# Fitting a minibinder to the sheet of an AtuA-like protein

A binding site made mostly of β-strands poses an awkward chemical problem when polar and oily groups lie side by side. A binder gains by covering the hydrocarbon, but it must supply new hydrogen bonds for polar groups that it cuts off from water. The target here, a bacterial AtuA-like ferredoxin-fold domain-containing protein, presented such a mixture to a 94-residue minibinder.

Target sequence: MTKLYHLAHSRAGDKGNTSTLSLIPFKEEDYPLLCEKVTVEKVREHLWSFLQGSITRYELYNIKSLLFVCEGALSGGVTTSLSLDPHGKCLSSLLLEMEI

Starting binder sequence: MTLIVEYGDVEFEIDVDLSDYDNPEVTIEESDDGSDDYEFIAQAVYDEDNNVIYILVLVKNPTPKVIVFLYDIDAGEITVEIDPDDGYYTYEEQ

A model of the two together, with the target as the first chain:
């Protein structure tokens, strides 16, 4: 078992109720492993308290990376009640704590 | 750096602050009236091993699409790595 931050980095983008979470492996050879292990189901299970809407995974093969588009994330109400996202980047750090 | 992107009938401007490659900041500004109500969400990520910046743009409406630009820092060139269809861009440095 290893945490994602050993294998990849992640950034968050957001606008309104939508957040995007990139997952970019340090080594391209780990891209198939990320595809296998970091499914939409695993992401929802890991981030359930922050992601209340749909999650769509984009497989960006040309850059060997994944992008998760999360609806209903980081809404104003959720952000103020959790104080885990003062700058909109807490979700990517939390994603990287996932064990695979 | 600034990218001026024309996608369909809409023009938008992406400003990427590259003063700190480990923490690139992205701002999107729609320069048009938004008659098609496109939504753009962007982020940028530095790939230190290849010395490139990926600029990931989600266009939500009417159908979600992802556009990826690659800025090759060594070459000083931007290319489109993922262009789902009618997307195109012009590039303006500064």
């Amino acid at each position: 078992m290893t945490k994602l931050y050993h294998l990849a980095h992640s950034r968050a983008g957001d606008k309104g109720n939508t957040s995007t979470l990139s997952l970019i492996p340090f080594k391209e050879e780990d891209y198939p492993l990320l595809c296998e292990k970091v499914t939409v189901e695993k992401v929802r299970e890991h981030l359930w308290s922050f992601l209340q809407g749909s999650i769509t995974r984009y497989e960006l093969y040309n850059i060997k990376s994944l992008l998760f588009v999360c609806e209903g994330a980081l809404s104003g109400g959720v952000t103020t009640s959790l104080s885990l996202d003062p700058h909109g980047k807490c979700l990517s750090s939390l994603l990287l704590e996932m064990e695979i | 750096m600034t990218l001026i992107v024309e996608y369909g009938d809409v023009e938008f401007e992406i400003d990427v602050d590259l003063s700190d490659y480990d923490n690139p900041e992205v701002t999107i500004e729609e320069s048009d009236d938004g008659s098609d109500d496109y939504e753009f969400i962007a982020q940028a990520v530095y790939d230190e091993d290849n010395n490139v910046i990926y600029i990931l743009v989600l266009v939500k409406n009417p159908t979600p699409k992802v556009i990826v630009f690659l800025y090759d820092i060594d070459a000083g060139e931007i290319t489109v790595e993922i262009d789902p269809d009618d997307g195109y861009y012009t590039y303006e440095e500064q």

Every structure and every effect on binding described here came from computation, not experiment.

At the start, binder strand 4 laid Ile41, Gln43 and Val45 against a largely polar region around target Arg11, Thr20 and Ser22. Binder strands 5 to 7 covered an oilier patch that included target Leu60, Ile63 and Leu67. In each round, a script made changes to the running best.

## The hydrophobic patch and its polar neighbors

Round 1 combined Y54I and V66L, and predicted binding was far weaker. Binder Tyr54, on strand 5, had rested against target Ile63, while binder Val66, on strand 6, had met target Tyr58, Leu60 and Leu67. The variant could not be placed reliably, so its contacts offered no explanation. The starting design remained the running best.

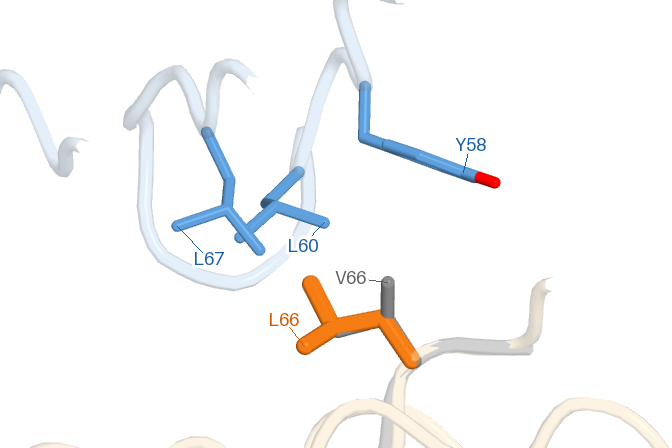
V66L overlaid on the earlier pose near target Tyr58, Leu60 and Leu67, with the old side chain gray, the new one orange and target residues blue. Here and below, any dashes link polar atoms that lie close in one sampled model; the description keeps to bonds found in a majority of the models.

Round 2 tried P24E and Q43K, a pair computed to be highly unfavorable. The binder's loop residue Pro24 had contacted target Arg11, and its Gln43 had hydrogen-bonded to target Arg11, Thr20 and Ser22. A lysine so near an arginine may have been repelled, but no trustworthy pose emerged to support that idea.

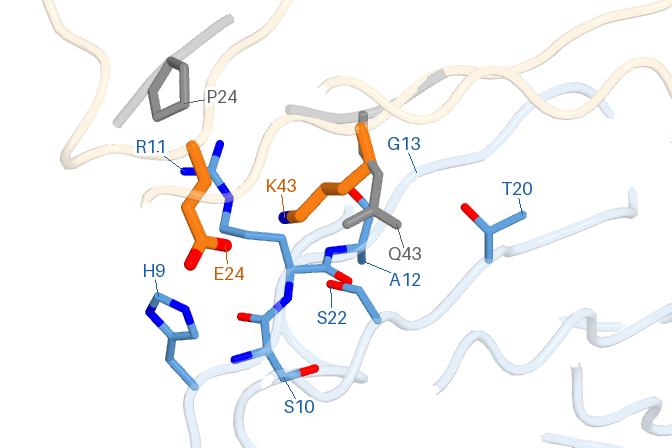
Q43K and P24E overlaid on the earlier pose near target Arg11, Thr20 and Ser22.

Round 3 introduced Q43H, N50K and L56F, giving a better predicted binder that became the running best. Binder His43 kept hydrogen bonds to target Thr20, Ser22 and the Arg11 backbone, and reached the target's Gly13 backbone too. On binder strand 5, Leu56 had only grazed the surface, whereas Phe56 settled against target Ser22, Ile24, Leu60, Ile63 and Leu67. Binder Lys50 brushed the target's Phe26 region from a loop. Fuller packing probably outweighed the loss of some loop contacts with target Arg11, though no single change could be credited.

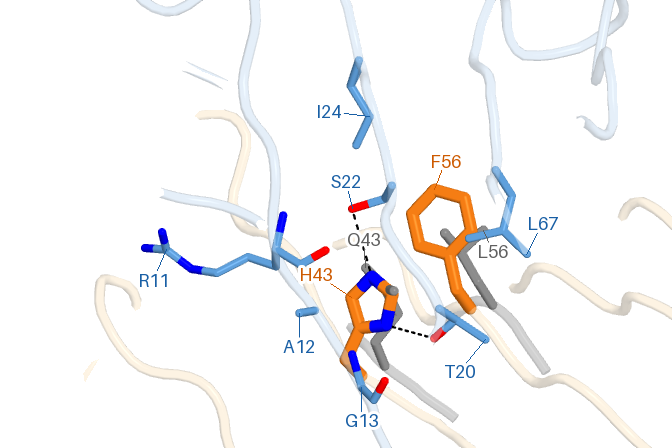
Q43H and L56F among target Arg11, Gly13, Thr20, Ser22, Ile24 and Leu67.

Round 4 made H43W and F56M, which were predicted to be damaging and were dropped. Of the histidine's hydrogen bonds, binder Trp43 retained only that to target Ser22. Binder Met56 also touched that serine but left the target's leucines and isoleucines. Both polar pairing and hydrophobic coverage appeared to suffer.

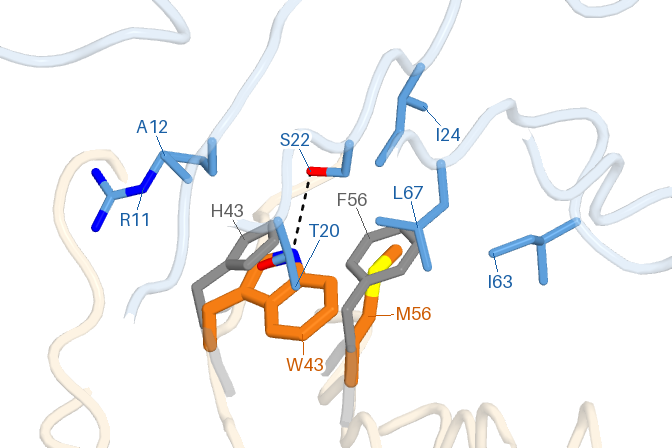
H43W and F56M beside target Arg11, Thr20, Ser22, Ile24, Ile63 and Leu67.

## Around the rim

With A44E and V68L in round 5, predicted binding was weaker. Binder Glu44 made a backbone hydrogen bond to target Arg11, which alanine had scarcely reached, but binder Asp22 lost its own bond to that arginine. On strand 6, binder Leu68 leaned on target Ile63 just as valine had. These contacts did not clearly explain the decline.

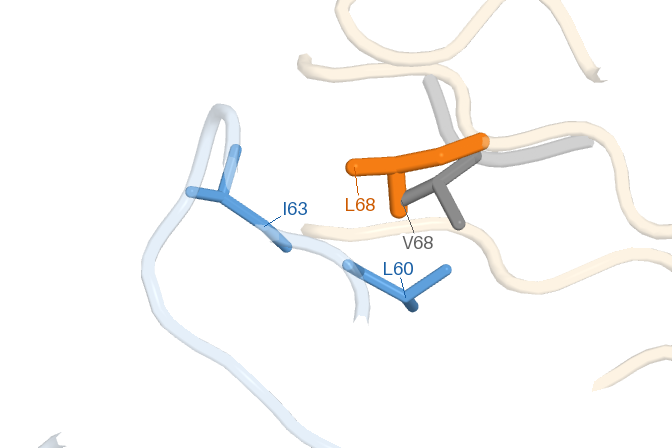
V68L next to target Leu60 and Ile63.

Round 6 brought D47N and D83T, which were predicted to be tolerated, with essentially no difference. Binder Asn47, on strand 4, lay against target His9 as aspartate had. On strand 7, binder Thr83 reached target Tyr58 and Leu60, where aspartate had made no lasting contact. The added contacts brought no evident benefit, and the running best stood.

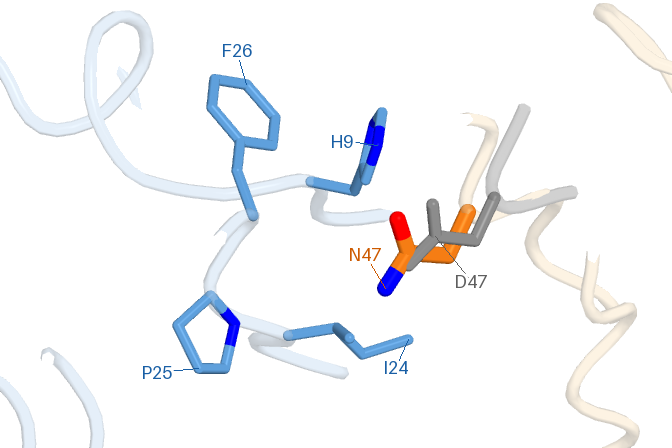
D47N with target His9, Ile24, Pro25 and Phe26.

Round 7 paired F40D with D83V and left predicted binding about the same. Binder Asp40 bonded through its backbone to target Lys15, which phenylalanine had only skimmed, and binder Val83 met target Tyr58 and Leu60. Binder Phe56 meanwhile traded target Leu60 for Ser65, so gains and losses may have cancelled. Neither change was kept.

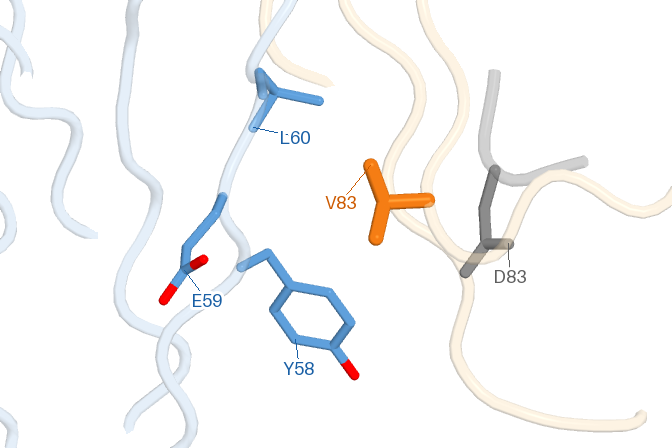
D83V beside target Tyr58, Glu59 and Leu60.

## Strand 4 and the polar surface

Round 8 combined I41Y, H43W and D83W, producing a much poorer predicted binder. Binder Ile41 had spanned target Gly13, Asp14, Lys15, Thr18 and Thr20. Tyrosine kept only Lys15 and Thr18 from that set, adding a bond to the lysine's backbone. Binder Trp43 made none of the histidine's hydrogen bonds. Although binder Trp83 reached target Tyr58 and Leu60, that apparently could not offset the poorer fit of strand 4.

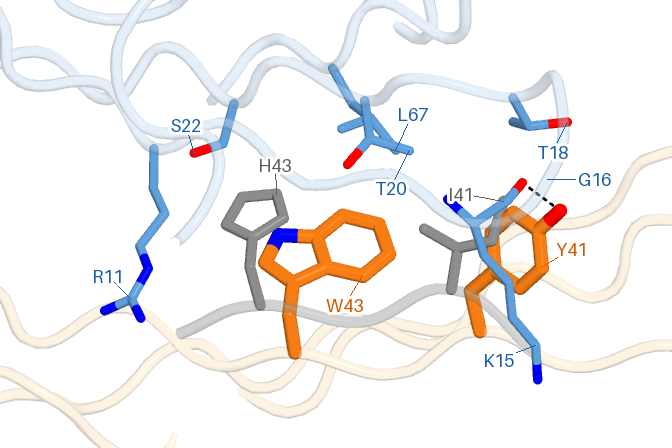
H43W and I41Y near target Arg11, Lys15, Thr18, Thr20, Ser22 and Leu67.

In round 9, I41G and K60Y were computed to be unfavorable. Having no side chain, binder Gly41 gave up nearly all of the isoleucine's packing. Binder Lys60, on strand 5, had formed a salt bridge with target Glu71 and a hydrogen bond with target Thr18, while tyrosine offered only a hydrogen bond to the glutamate. Either loss could have been responsible.

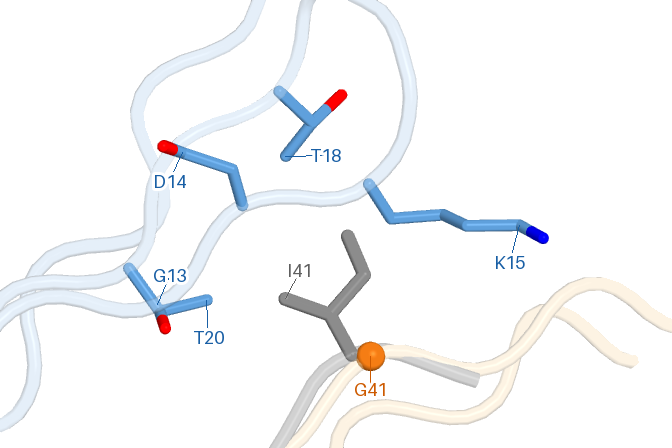
I41G opposite target Gly13, Asp14, Lys15, Thr18 and Thr20.

Round 10 tested H43Q, P64I and V66L, and predicted binding was much weaker. Restored to the binder, Gln43 touched target Arg11 and hydrogen-bonded only to target Thr20. On strand 6, binder Ile64 stayed as peripheral as proline, and binder Leu66 kept the valine's partners. The thinner polar network was a plausible cause, though V66L had also featured in the large setback of round 1.

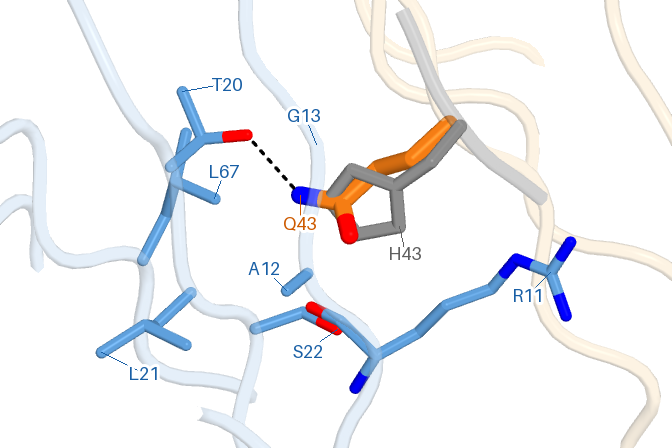
H43Q among target Arg11, Gly13, Thr20 and Ser22.

The changes in round 11, E39W, I41W and H43Q, were predicted to be severely damaging. Binder Trp39 lost the glutamate's packing against target Lys15, binder Trp41 missed target Thr18, and binder Gln43 lacked the histidine's bond to target Gly13. Binder Val45 and Asp47 also came away from target His9, suggesting that the changes had disturbed the seating of the whole strand.

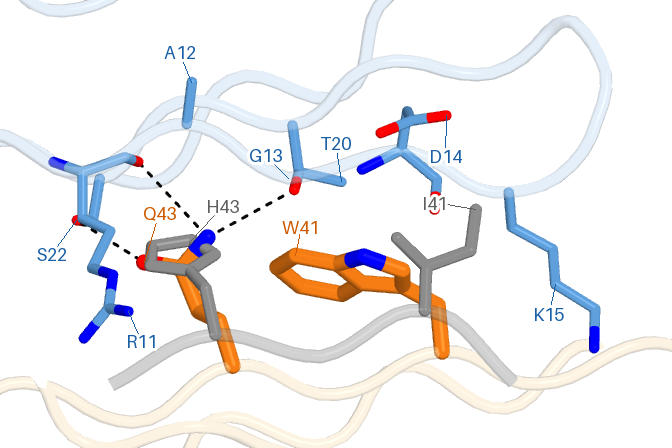
H43Q and I41W with target Arg11 through Lys15, Thr20 and Ser22.

Round 12, with I41K and H43Q, yielded a poorer predicted binder. The pose itself changed: binder Lys41 formed a salt bridge with target Glu28, and binder Gln43 bonded to the backbone of target Tyr61 and Asn62. Both had left their former partners around target Thr20, and the new arrangement seemed an inadequate substitute. The round 3 design was still the running best.

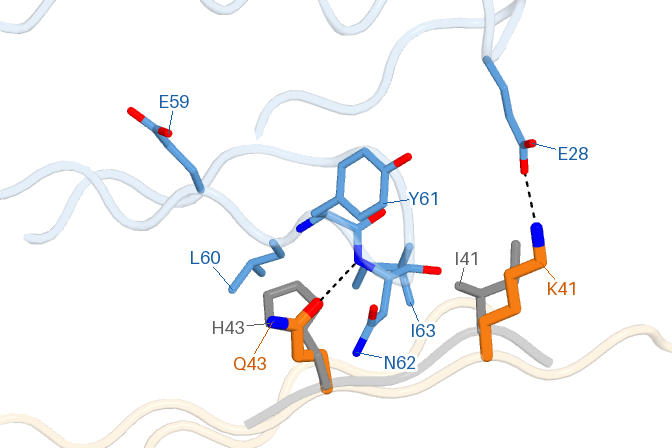
H43Q and I41K near target Glu28, Tyr61, Asn62 and Ile63, with the old binder laid onto the new pose.

## Across the sheet to the target's loops

Round 13 introduced L70R and E81F, which were computed to be roughly neutral and were not retained. Binder Arg70 just reached target Ile63, where leucine had made no stable contact. Binder Phe81 turned the glutamate's glancing approach to target Asn62 and Ile63 into real packing. Why this did not help was unclear from the contacts.

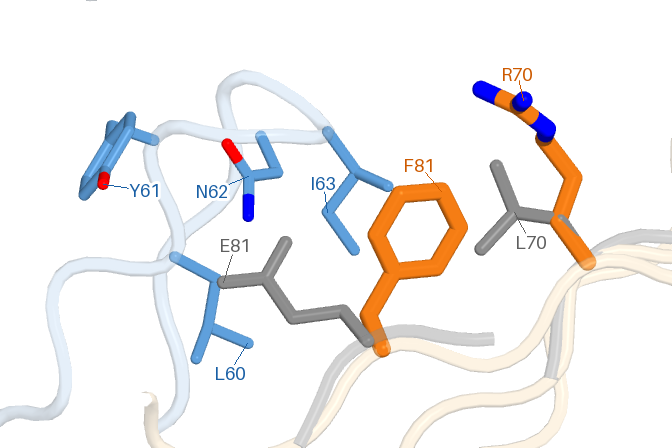
E81F and L70R alongside target Leu60, Tyr61, Asn62 and Ile63.

After H43Y and K50W in round 14, predicted binding was far weaker. Binder Tyr43 still packed against the target, but exchanged the histidine's hydrogen-bond network for a bond to the backbone of target Ser22. Binder Trp50, like the lysine, hardly engaged the surface. Histidine carries two nitrogens in a compact ring, an arrangement that the longer tyrosine probably could not imitate.

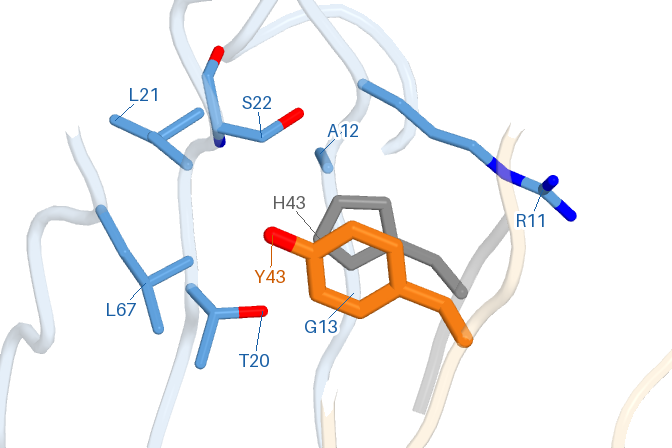
H43Y beside target Arg11, Gly13, Thr20, Ser22 and Leu67.

Round 15 made D47L and F56R, together computed to be strongly unfavorable. The binder adopted another pose, with its Leu47 against target Phe26 instead of His9. Its Arg56 hydrogen-bonded to target Ser10, Ser92 and Ser93, leaving the patch that phenylalanine had covered. Burying a charge among hydrocarbon side chains is costly, which may have driven the move.

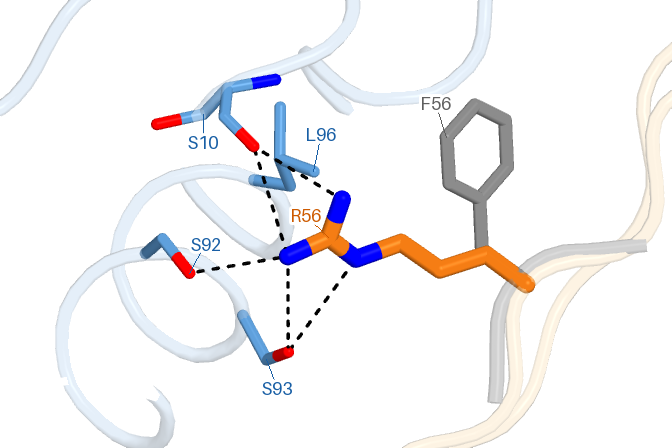
F56R near target Ser10, Ser92, Ser93 and Leu96, with the old binder laid onto the new pose.

In round 16, V68A and E81S were predicted to be advantageous, and both entered the running best. Binder Ala68 largely gave up the valine's contact with target Ile63, while binder Ser81 packed against target Leu60 and Ile63 more closely than glutamate had. Elsewhere, binder Asp47 gained a hydrogen bond to target His9, and binder Lys50 bonded to the backbone of target Pro25 and Phe26. The smaller side chains may have let the two surfaces settle together.

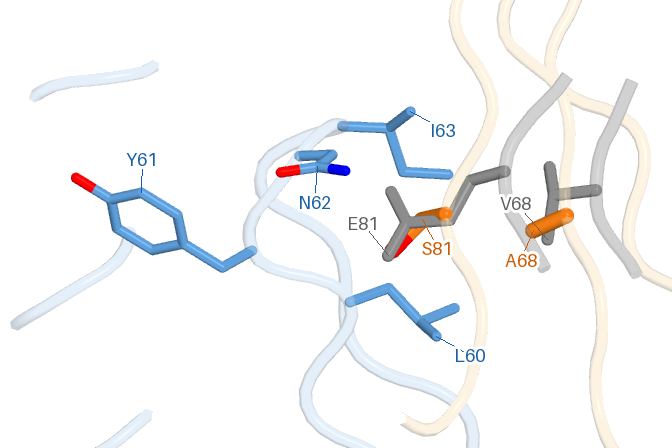
E81S and V68A facing target Leu60, Tyr61, Asn62 and Ile63.

Round 17 added V80R and P84A to that design; predicted binding was stronger, and both were kept. Binder Val80, on strand 7, had bonded through its backbone to target Asn62. Arginine formed a salt bridge with target Glu28, bonded to the target's Asn62 backbone and lay along its Ile63, despite the nearby positive charge of target Lys64. In the following loop, binder Ala84 met target Tyr58, whereas proline had lacked a steady partner. Together these contacts probably secured this edge of the interface.

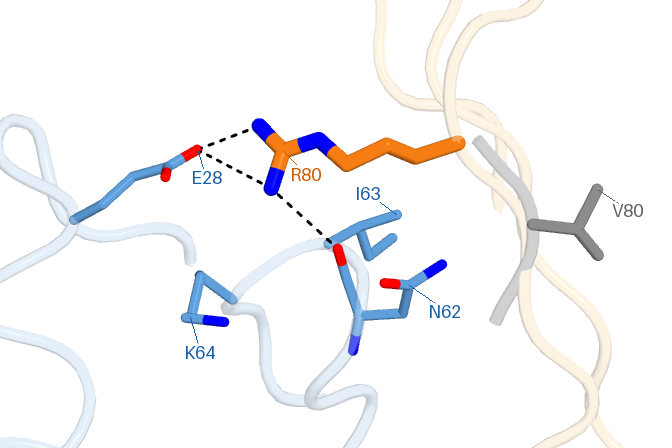
V80R near target Glu28, Asn62, Ile63 and Lys64, with the old binder laid onto the new pose.

## The interface as a whole

The round 17 design was the overall best, a far better predicted binder than the start, with a confidently modelled interface. It carried Q43H, N50K, L56F, V68A, V80R, E81S and P84A.

Final binder sequence: MTLIVEYGDVEFEIDVDLSDYDNPEVTIEESDDGSDDYEFIAHAVYDEDKNVIYIFVLVKNPTPKVIAFLYDIDAGEITRSIDADDGYYTYEEQ

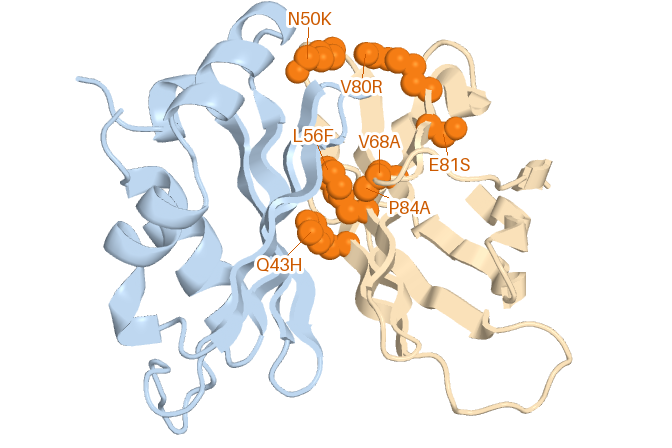
The whole final complex, with the target pale blue, the binder pale orange and side chains that differ from the start as orange spheres.

Because changes always came in groups, preferences at single positions remained inferences. Over the polar region, the predictions favored a compact hydrogen-bonding ring, binder His43, facing target Thr20, Ser22 and nearby backbone, flanked by the binder's aliphatic Ile41 and Val45. Over the oily patch they favored aromatic binder Phe56, supported by binder Tyr54, Leu58, Val66 and Ile82, with small residues at binder positions 68, 81 and 84. At the rim they favored polar partners: binder Lys60 for target Glu71, binder Arg80 for target Glu28, binder Asp47 for target His9, and binder Lys50 for the target's backbone.

Extra packing from binder position 83 brought no predicted gain. The predictions favored avoiding larger rings, lysine or a return to glutamine at binder position 43; glycine, lysine or bulky aromatics at 41; methionine or arginine at 56; and, more tentatively, leucine at 66 or 68.